# Refining a nanobody against a DUF732 protein

The target is a DUF732 domain-containing protein from Actinomycetes, and the sequence may cover just one domain. The binding site spans an acid-rich helical surface and a neighboring loop rich in glycine and tyrosine.

Target sequence: MRRHATTVAVLLAAGLALAGCSNSSDTADAKPSPSKTVDKKETFLTAARAAGFKSWIEKPPSDDELADFPSEWCTALNEGHSVDWLFNEGGLYPYGTDWGTKKPEAYQLLVMGVKVYCPKHEGQVKEELRATGEY

Starting nanobody (VHH, 120 residues): EVQLVESGGGLVQAGGSLRLSCAASGFTISDASLYWYRQAPGKEREWVAAIMRSGLINYADSVKGRFTISRDNSKNTVYLQMNSLKPEDTAVYYCNVRKLVTDTLNERYWGQGTQVTVSS

The two are predicted to dock like this:
């Protein structure tokens, strides 16, 4: 029902988009900045959600919980810590109160985060993960 | 000028409790990740507990159910409540605060540590 009907209204106003004005003056300023608005957080979250992890079907992490991890991973990698340290002594295995990951999922997620946040570590991280036999 | 000062350590009998505090000055902890680490003699420093920026709280398996991390933003302080202490919990406990300084990196601050000794 609400499909359209009537709504009208206000379009009123309609041209919402009308617009015109709104369309023209904002376009130059309001739009996502073409330069670095590549939001690394959003890029990472999009990739993580697209992975389709089975562990997240019933209990997915929130965006904020998931976004906690990539900057922490990159900081530790910059200081010379290994992936094994990240996921054990470092306390940076990706899981939360009501959600988790299986190791293969966590490994993929780590690579996604590193690729976006600290790509200079991507090669070494992949090499370490392949050595586990589970990447 | 950033400073973290831990307090609340001491000597306690096994089964006892202690509450550690870590007071921060020079920056606000409300949007930071908050960590406790510990280091026993002859061992590497190991993670104990965290409150991440989202509010997510995690614990090392060895302390789950016994330790509780918390914060009071109005006092700019993070806490570690330690219950059912065991001799294996004997260590210097370090507060660690991590605050984003770029979109990809954290600046990390450490306290000087506070000694916890659990006698059997």
């Amino acid at each position: 029902m609400r499909r359209h009907a009537t709504t009208v209204a206000v379009l009123l106003a309609a041209g919402l988009a009308l617009a015109g004005c709104s369309n023209s003056s904002d376009t130059a300023d309001a739009k996502p900045s073409p330069s670095k608005t590549v939001d690394k957080k959003e890029t990472f979250l999009t990739a993580a959600r697209a992975a389709g992890f089975k562990s997240w079907i019933e209990k997915p992490p929130s965006d904020d919980e998931l976004a906690d991890f990539p900057s922490e991973w990159c900081t530790a990698l910059n200081e010379g810590h290994s992936v094994d340290w990240l996921f054990n002594e470092g306390g940076l295995y990706p899981y939360g109160t009501d959600w988790g990951t299986k190791k293969p999922e966590a490994y993929q997620l780590l690579v996604m985060g590193v690729k976006v946040y600290c790509p200079k570590h991507e090669g070494q991280v992949k090499e370490e993960l392949r050595a586990t036999g589970e990447y | 000028e950033v400073q973290l000062v831990e307090s609340g350590g001491g000597l306690v009998q096994a089964g006892g409790s202690l509450r550690l505090s870590c007071a921060a000055s020079g920056f606000t902890i409300s949007d930071a990740s908050l960590y406790w680490y510990r280091q026993a003699p002859g061992k590497e420093r190991e993670w104990v507990a965290a409150i991440m920026r989202s509010g997510l709280i995690n614990y090392a398996d060895s302390v789950k159910g016994r330790f509780t991390i918390s914060r009071d933003n109005s006092k700019n302080t993070v806490y570690l409540q330690m219950n059912s202490l065991k001799p294996e919990d004997t260590a210097v406990y370090y507060c660690n605060v991590r605050k984003l300084v770029t979109d990809t990196l954290n600046e990390r601050y450490w306290g000087q540590g506070t000694q916890v000794t659990v006698s059997s």

All structures and outcomes here come from computation, not from measurement. Residues are numbered sequentially along each chain, without an antibody numbering scheme. Each step alters the incumbent, the best binder so far, and is judged against it.

## 1. Positions 103 and 104

In CDR3, D103 grazes target K40 and Y117, while T104 rests against both. Is D to H at position 103, with T to Y at position 104, a predicted upgrade?

No, a downgrade. H103 meets target K36, T37 and K40, but Y104 keeps only Y117, and binder N106 loses its hydrogen bond to the backbone of target S71. The larger side chains may displace the loop.

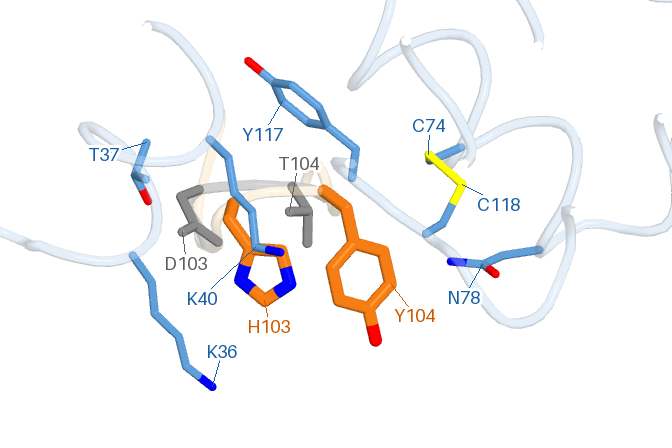
D103H and T104Y near target K36, T37, K40 and Y117, with old side chains gray, new ones orange and target residues blue. The close-ups each come from a single predicted structure, whose polar contacts are dashed; the discussion ignores those that don't recur across predictions.

## 2. Positions 56 and 108

L56 in CDR2 touches target E65, F69 and G96. R108 in CDR3 touches target T75 and forms a salt bridge with E79. What affinity change is expected from L to F at position 56 with R to Y at position 108?

A large decrease. F56 lies against target Y95 and G96. Y108 still reaches T75 and E79 but has no charge to pair with the glutamate. That is a plausible cost, though the substitutions are not separated.

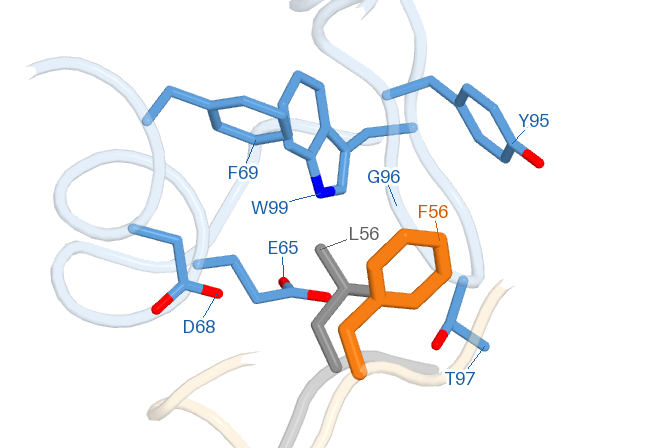
L56F beside target E65, F69, Y95 and G96.

## 3. Positions 33 and 104

S33 in CDR1 hydrogen-bonds to target E72, and T104 in CDR3 touches target K40 and Y117. Does S to D at position 33, with T to V at position 104, improve predicted binding?

No, it makes it far worse. The variant cannot be placed reliably, so its contacts are unknown. Aspartate might be repelled by E72, and valine lacks threonine's hydroxyl, but neither explanation is tested alone.

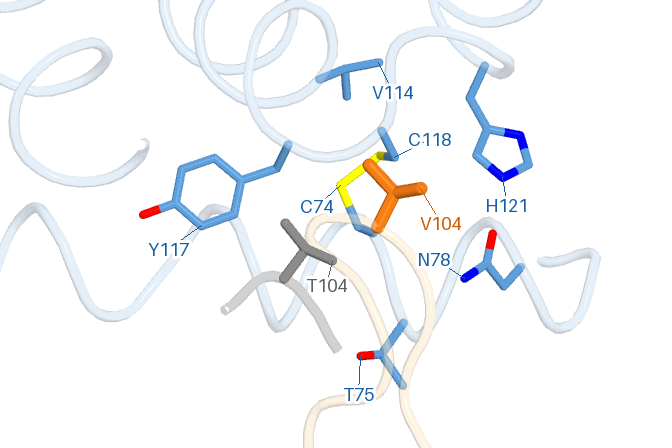
T104V near target C74, N78 and Y117, with the variant laid onto the earlier design's pose.

## 4. Position 57

I57 in CDR2 only brushes target T97. Does I to Y at position 57 hurt predicted binding?

Yes, it suffers. Tyrosine makes the same marginal contact, so the contacts leave this loss unexplained.

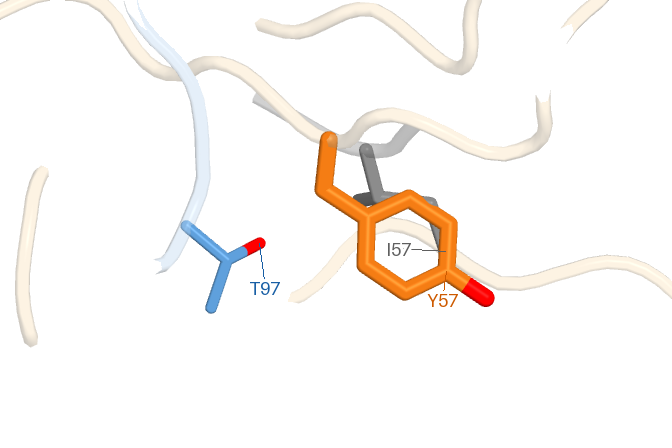
I57Y beside target T97.

## 5. Positions 35 and 105

Y35 in CDR1 grazes target E72 and L92, and L105 in CDR3 grazes target S71, T75 and N78. Would you keep or drop a variant with Y to F at position 35 and L to N at position 105?

Keep it; predicted binding improves, and it becomes the incumbent. F35 settles against target L92, and N105 hydrogen-bonds to target T75. Each plausibly suits its surroundings, a nonpolar ring beside leucine and an amide among polar residues, so the credit stays shared.

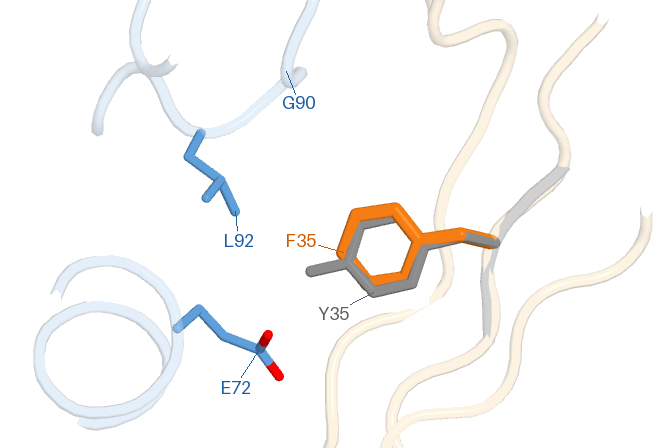
Y35F near target E72, G90 and L92, with the old binder laid onto the new pose.

## 6. Positions 56 and 58

In CDR2, L56 now touches target E65, G96 and W99. N58 lies against target Y95 and hydrogen-bonds to its backbone. Is L to F at position 56, with N to R at position 58, a predicted upgrade?

Yes, an upgrade, and both carry forward. F56 covers target E65, D68, F69 and G96. R58 lies along target F69 and Y95 and hydrogen-bonds to the backbone of G91 and Y93. Arginine's reach and hydrogen-bond donors probably suit this loop. L56F also appears in step 2, so its effect cannot be read apart from its partner's.

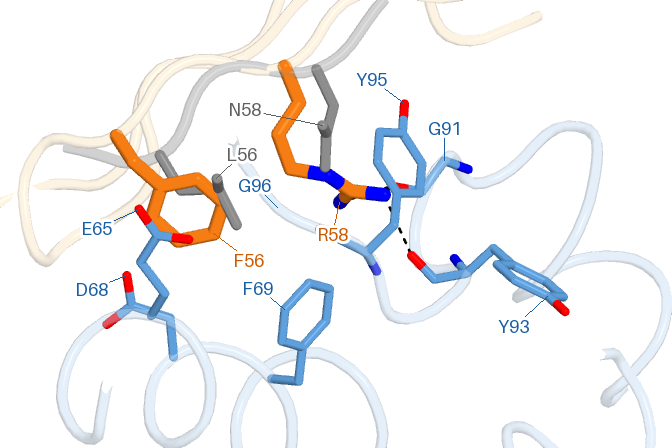
L56F and N58R among target D68, F69, G91, Y93 and Y95.

## 7. Position 98

R98 in CDR3 forms a salt bridge with target E72. What affinity change is expected from R to S at position 98?

An increase, and S98 joins the incumbent. Serine hydrogen-bonds to E72. Binder F35 gains contact with target E72, binder Y37 meets target G90, and binder R53 forms a salt bridge with target D68, although some other contacts fade. The smaller side chain may let the surfaces fit together better, outweighing the lost charge pair.

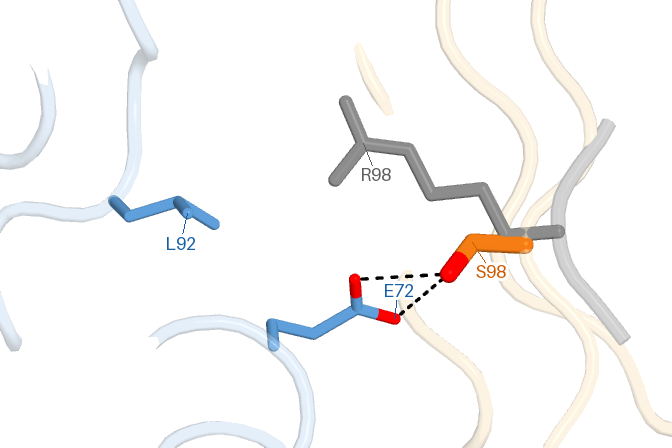
R98S near target E72 and L92.

## 8. Position 53

R53 in CDR2 pairs with target D68 and hydrogen-bonds to the backbone of target A67. Does R to H at position 53 improve predicted binding?

No, it makes it worse. H53 hydrogen-bonds to D68 through its backbone, and binder F56 shifts from target D68 and F69 toward Y95 and T97. Shorter and mostly uncharged, histidine probably anchors CDR2 less well.

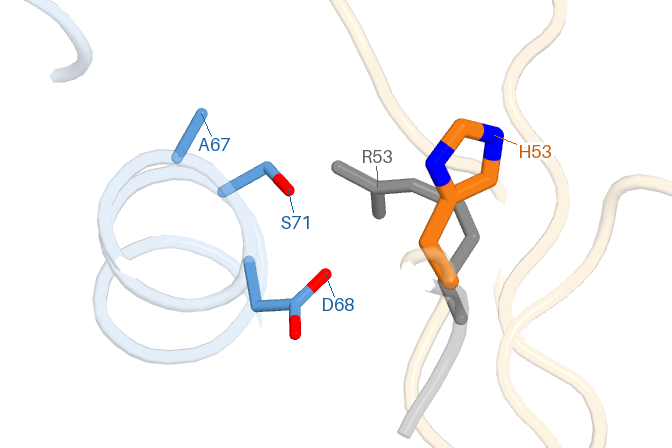
R53H beside target A67, D68 and S71.

## 9. Positions 53 and 106

R53 engages target A67 and D68, while N106 in CDR3 hydrogen-bonds to target S71, E72 and, through its backbone, T75. Do R to W at position 53 and N to Y at position 106 hurt predicted binding?

Yes, badly. W53 has only a backbone hydrogen bond to target D68, and Y106 merely leans on target S71. Bulky rings seem poor replacements for these polar contacts, though their separate costs are unknown.

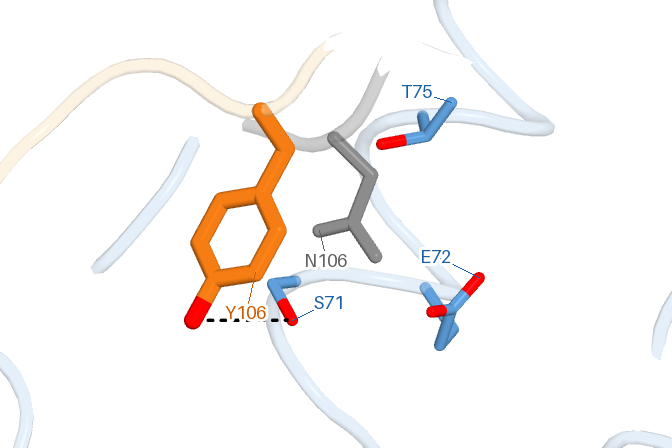
N106Y beside target S71, E72 and T75.

## 10. Positions 53 and 108

R53 and R108 form salt bridges with target D68 and E79, respectively. Would you keep or drop a variant with R to H at position 53 and R to S at position 108?

Drop it; predicted binding suffers. H53 scarcely reaches D68, while S108 hydrogen-bonds to E79. Since R53H is unfavorable alone, this does not establish a cost for serine.

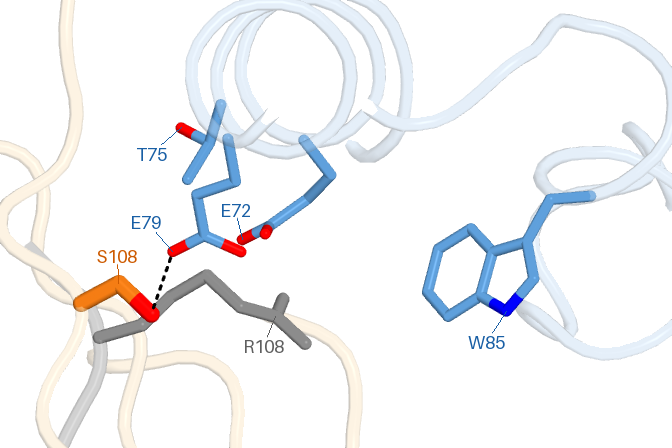
R108S near target T75, E79 and W85.

## 11. Positions 103 and 108

In CDR3, D103 brushes target K40 and Y117, and R108 touches target T75 and pairs with E79. Is D to L at position 103, with R to F at position 108, a predicted upgrade?

No, a steep downgrade. L103 touches target K36 and hydrogen-bonds to K40 through its backbone. F108 contacts T75 and E79 without a salt bridge. The echo of step 2 suggests that rings suit position 108 poorly, but both variants carry another substitution.

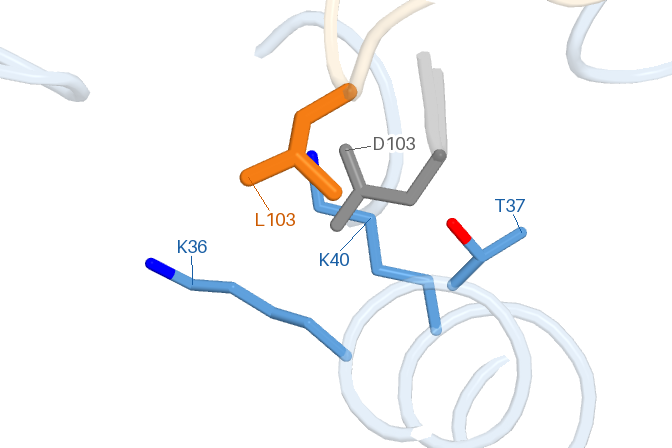
D103L near target K36, T37 and K40, with the old binder laid onto the new pose.

## 12. Positions 56 and 106

F56 covers target E65, D68, F69 and G96, and N106 hydrogen-bonds to target S71, E72 and T75. What affinity change is expected from F to W at position 56 with N to D at position 106?

A decrease. W56 retains broad contact and hydrogen-bonds to target D68. D106 holds T75 but loses the other hydrogen bonds and brings negative charge close to E72. Repulsion is a likely contributor, though tryptophan may share the blame.

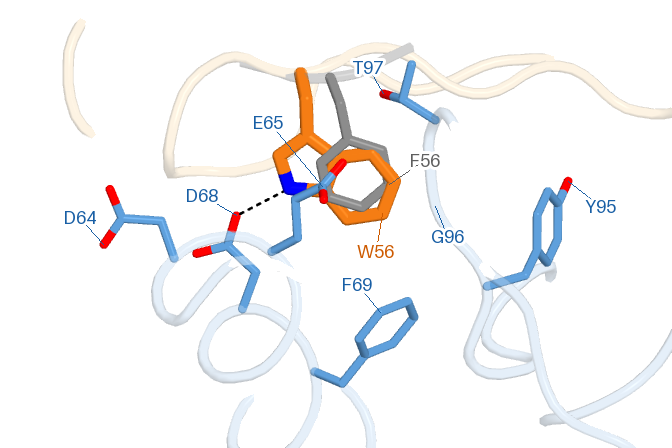
F56W among target E65, D68, F69, Y95 and G96.

## 13. Positions 52 and 59

In CDR2, M52 rests against target D68, and Y59 skims target Y95. Does M to Q at position 52, with Y to D at position 59, improve predicted binding?

No, it makes it worse. Both replacements keep similar contacts, but binder R53 and F56 lose interactions with target D68. The cause may be indirect, or the added negative charge may be unwelcome near this acidic surface.

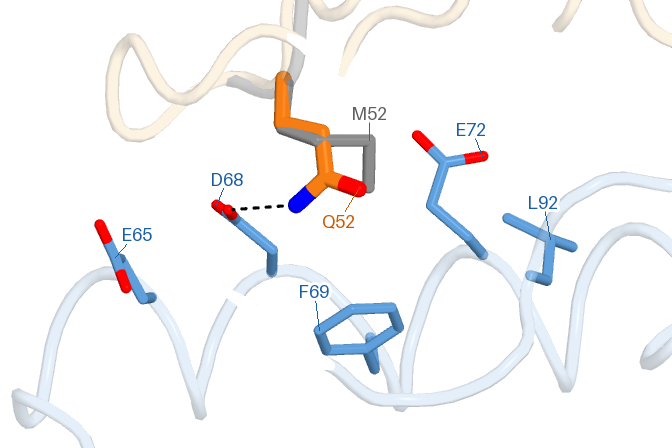
M52Q near target D68, F69 and E72.

## 14. Position 33

S33 hydrogen-bonds to target E72. Does S to V at position 33 hurt predicted binding?

No, it is essentially neutral, and the incumbent stays. Valine rests against E72. Binder W47 gains contacts with target N88 and E89, while binder Y37 loses target G90. The serine's hydrogen bond appears dispensable.

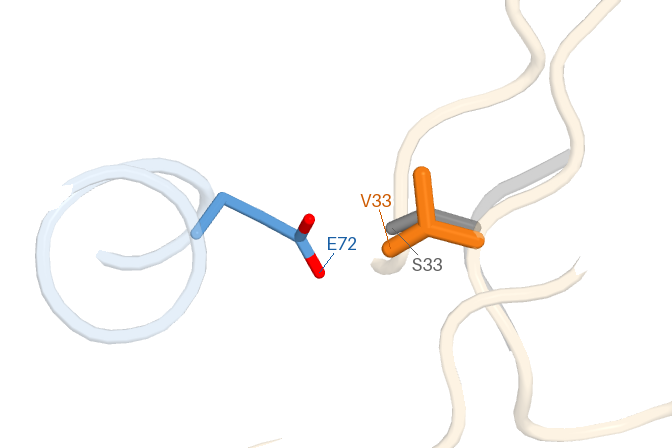
S33V beside target E72.

## 15. Position 56

F56 lies across target E65, D68, F69 and G96. Would you keep or drop F to T at position 56?

Either way; predicted binding hardly shifts, and the incumbent stays. T56 touches only G96, and binder R53 loses its salt bridge with target D68. Neither the ring nor that bridge seems essential, so the loss in step 8 may involve more than charge.

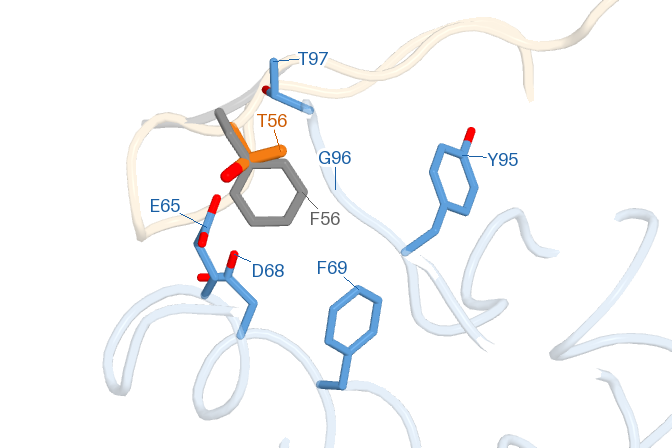
F56T near target E65, D68, F69 and G96.

## The resulting design

The best design comes from step 7 and carries Y35F, L56F, N58R, R98S and L105N. It is predicted to bind far better than the start, with a confidently modelled interface.

Final sequence: EVQLVESGGGLVQAGGSLRLSCAASGFTISDASLFWYRQAPGKEREWVAAIMRSGFIRYADSVKGRFTISRDNSKNTVYLQMNSLKPEDTAVYYCNVSKLVTDTNNERYWGQGTQVTVSS

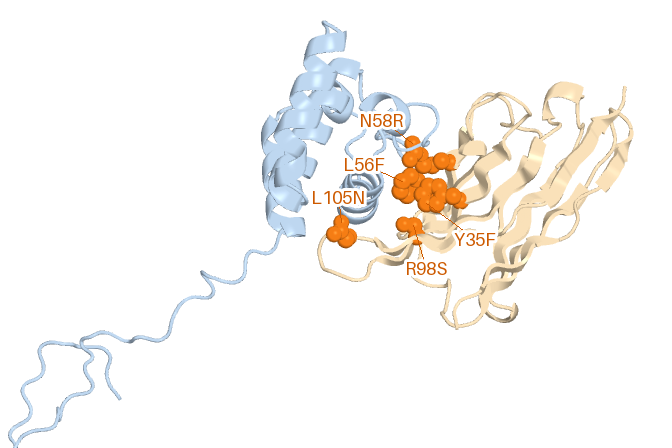
The final complex, with the target pale blue, the binder pale orange and side chains that differ from the start as orange spheres.

## What this target wants

Along the target's helical surface, the predictions favor polar partners: binder R53 at target A67 and D68, a small S98 at E72, N105 now at N78, N106 at S71, E72 and T75, and R108 at E79. Only positions 53 and 98 among these are tested alone.

At the target's loop, they favor a nonpolar F35 against L92 and a long R58 reaching the backbone of G91 and Y93, each introduced as part of a pair. Framework Y37 and W47 also hold this loop, and binder S54 hydrogen-bonds to target D68, though none of these is varied. Position 33 accepts serine or valine, and position 56 phenylalanine or threonine.

The predictions disfavor histidine at position 53 and tyrosine at 57. More tentatively, they argue against acidic side chains near target E72 and bulky rings at binder positions 53, 104, 106 and 108.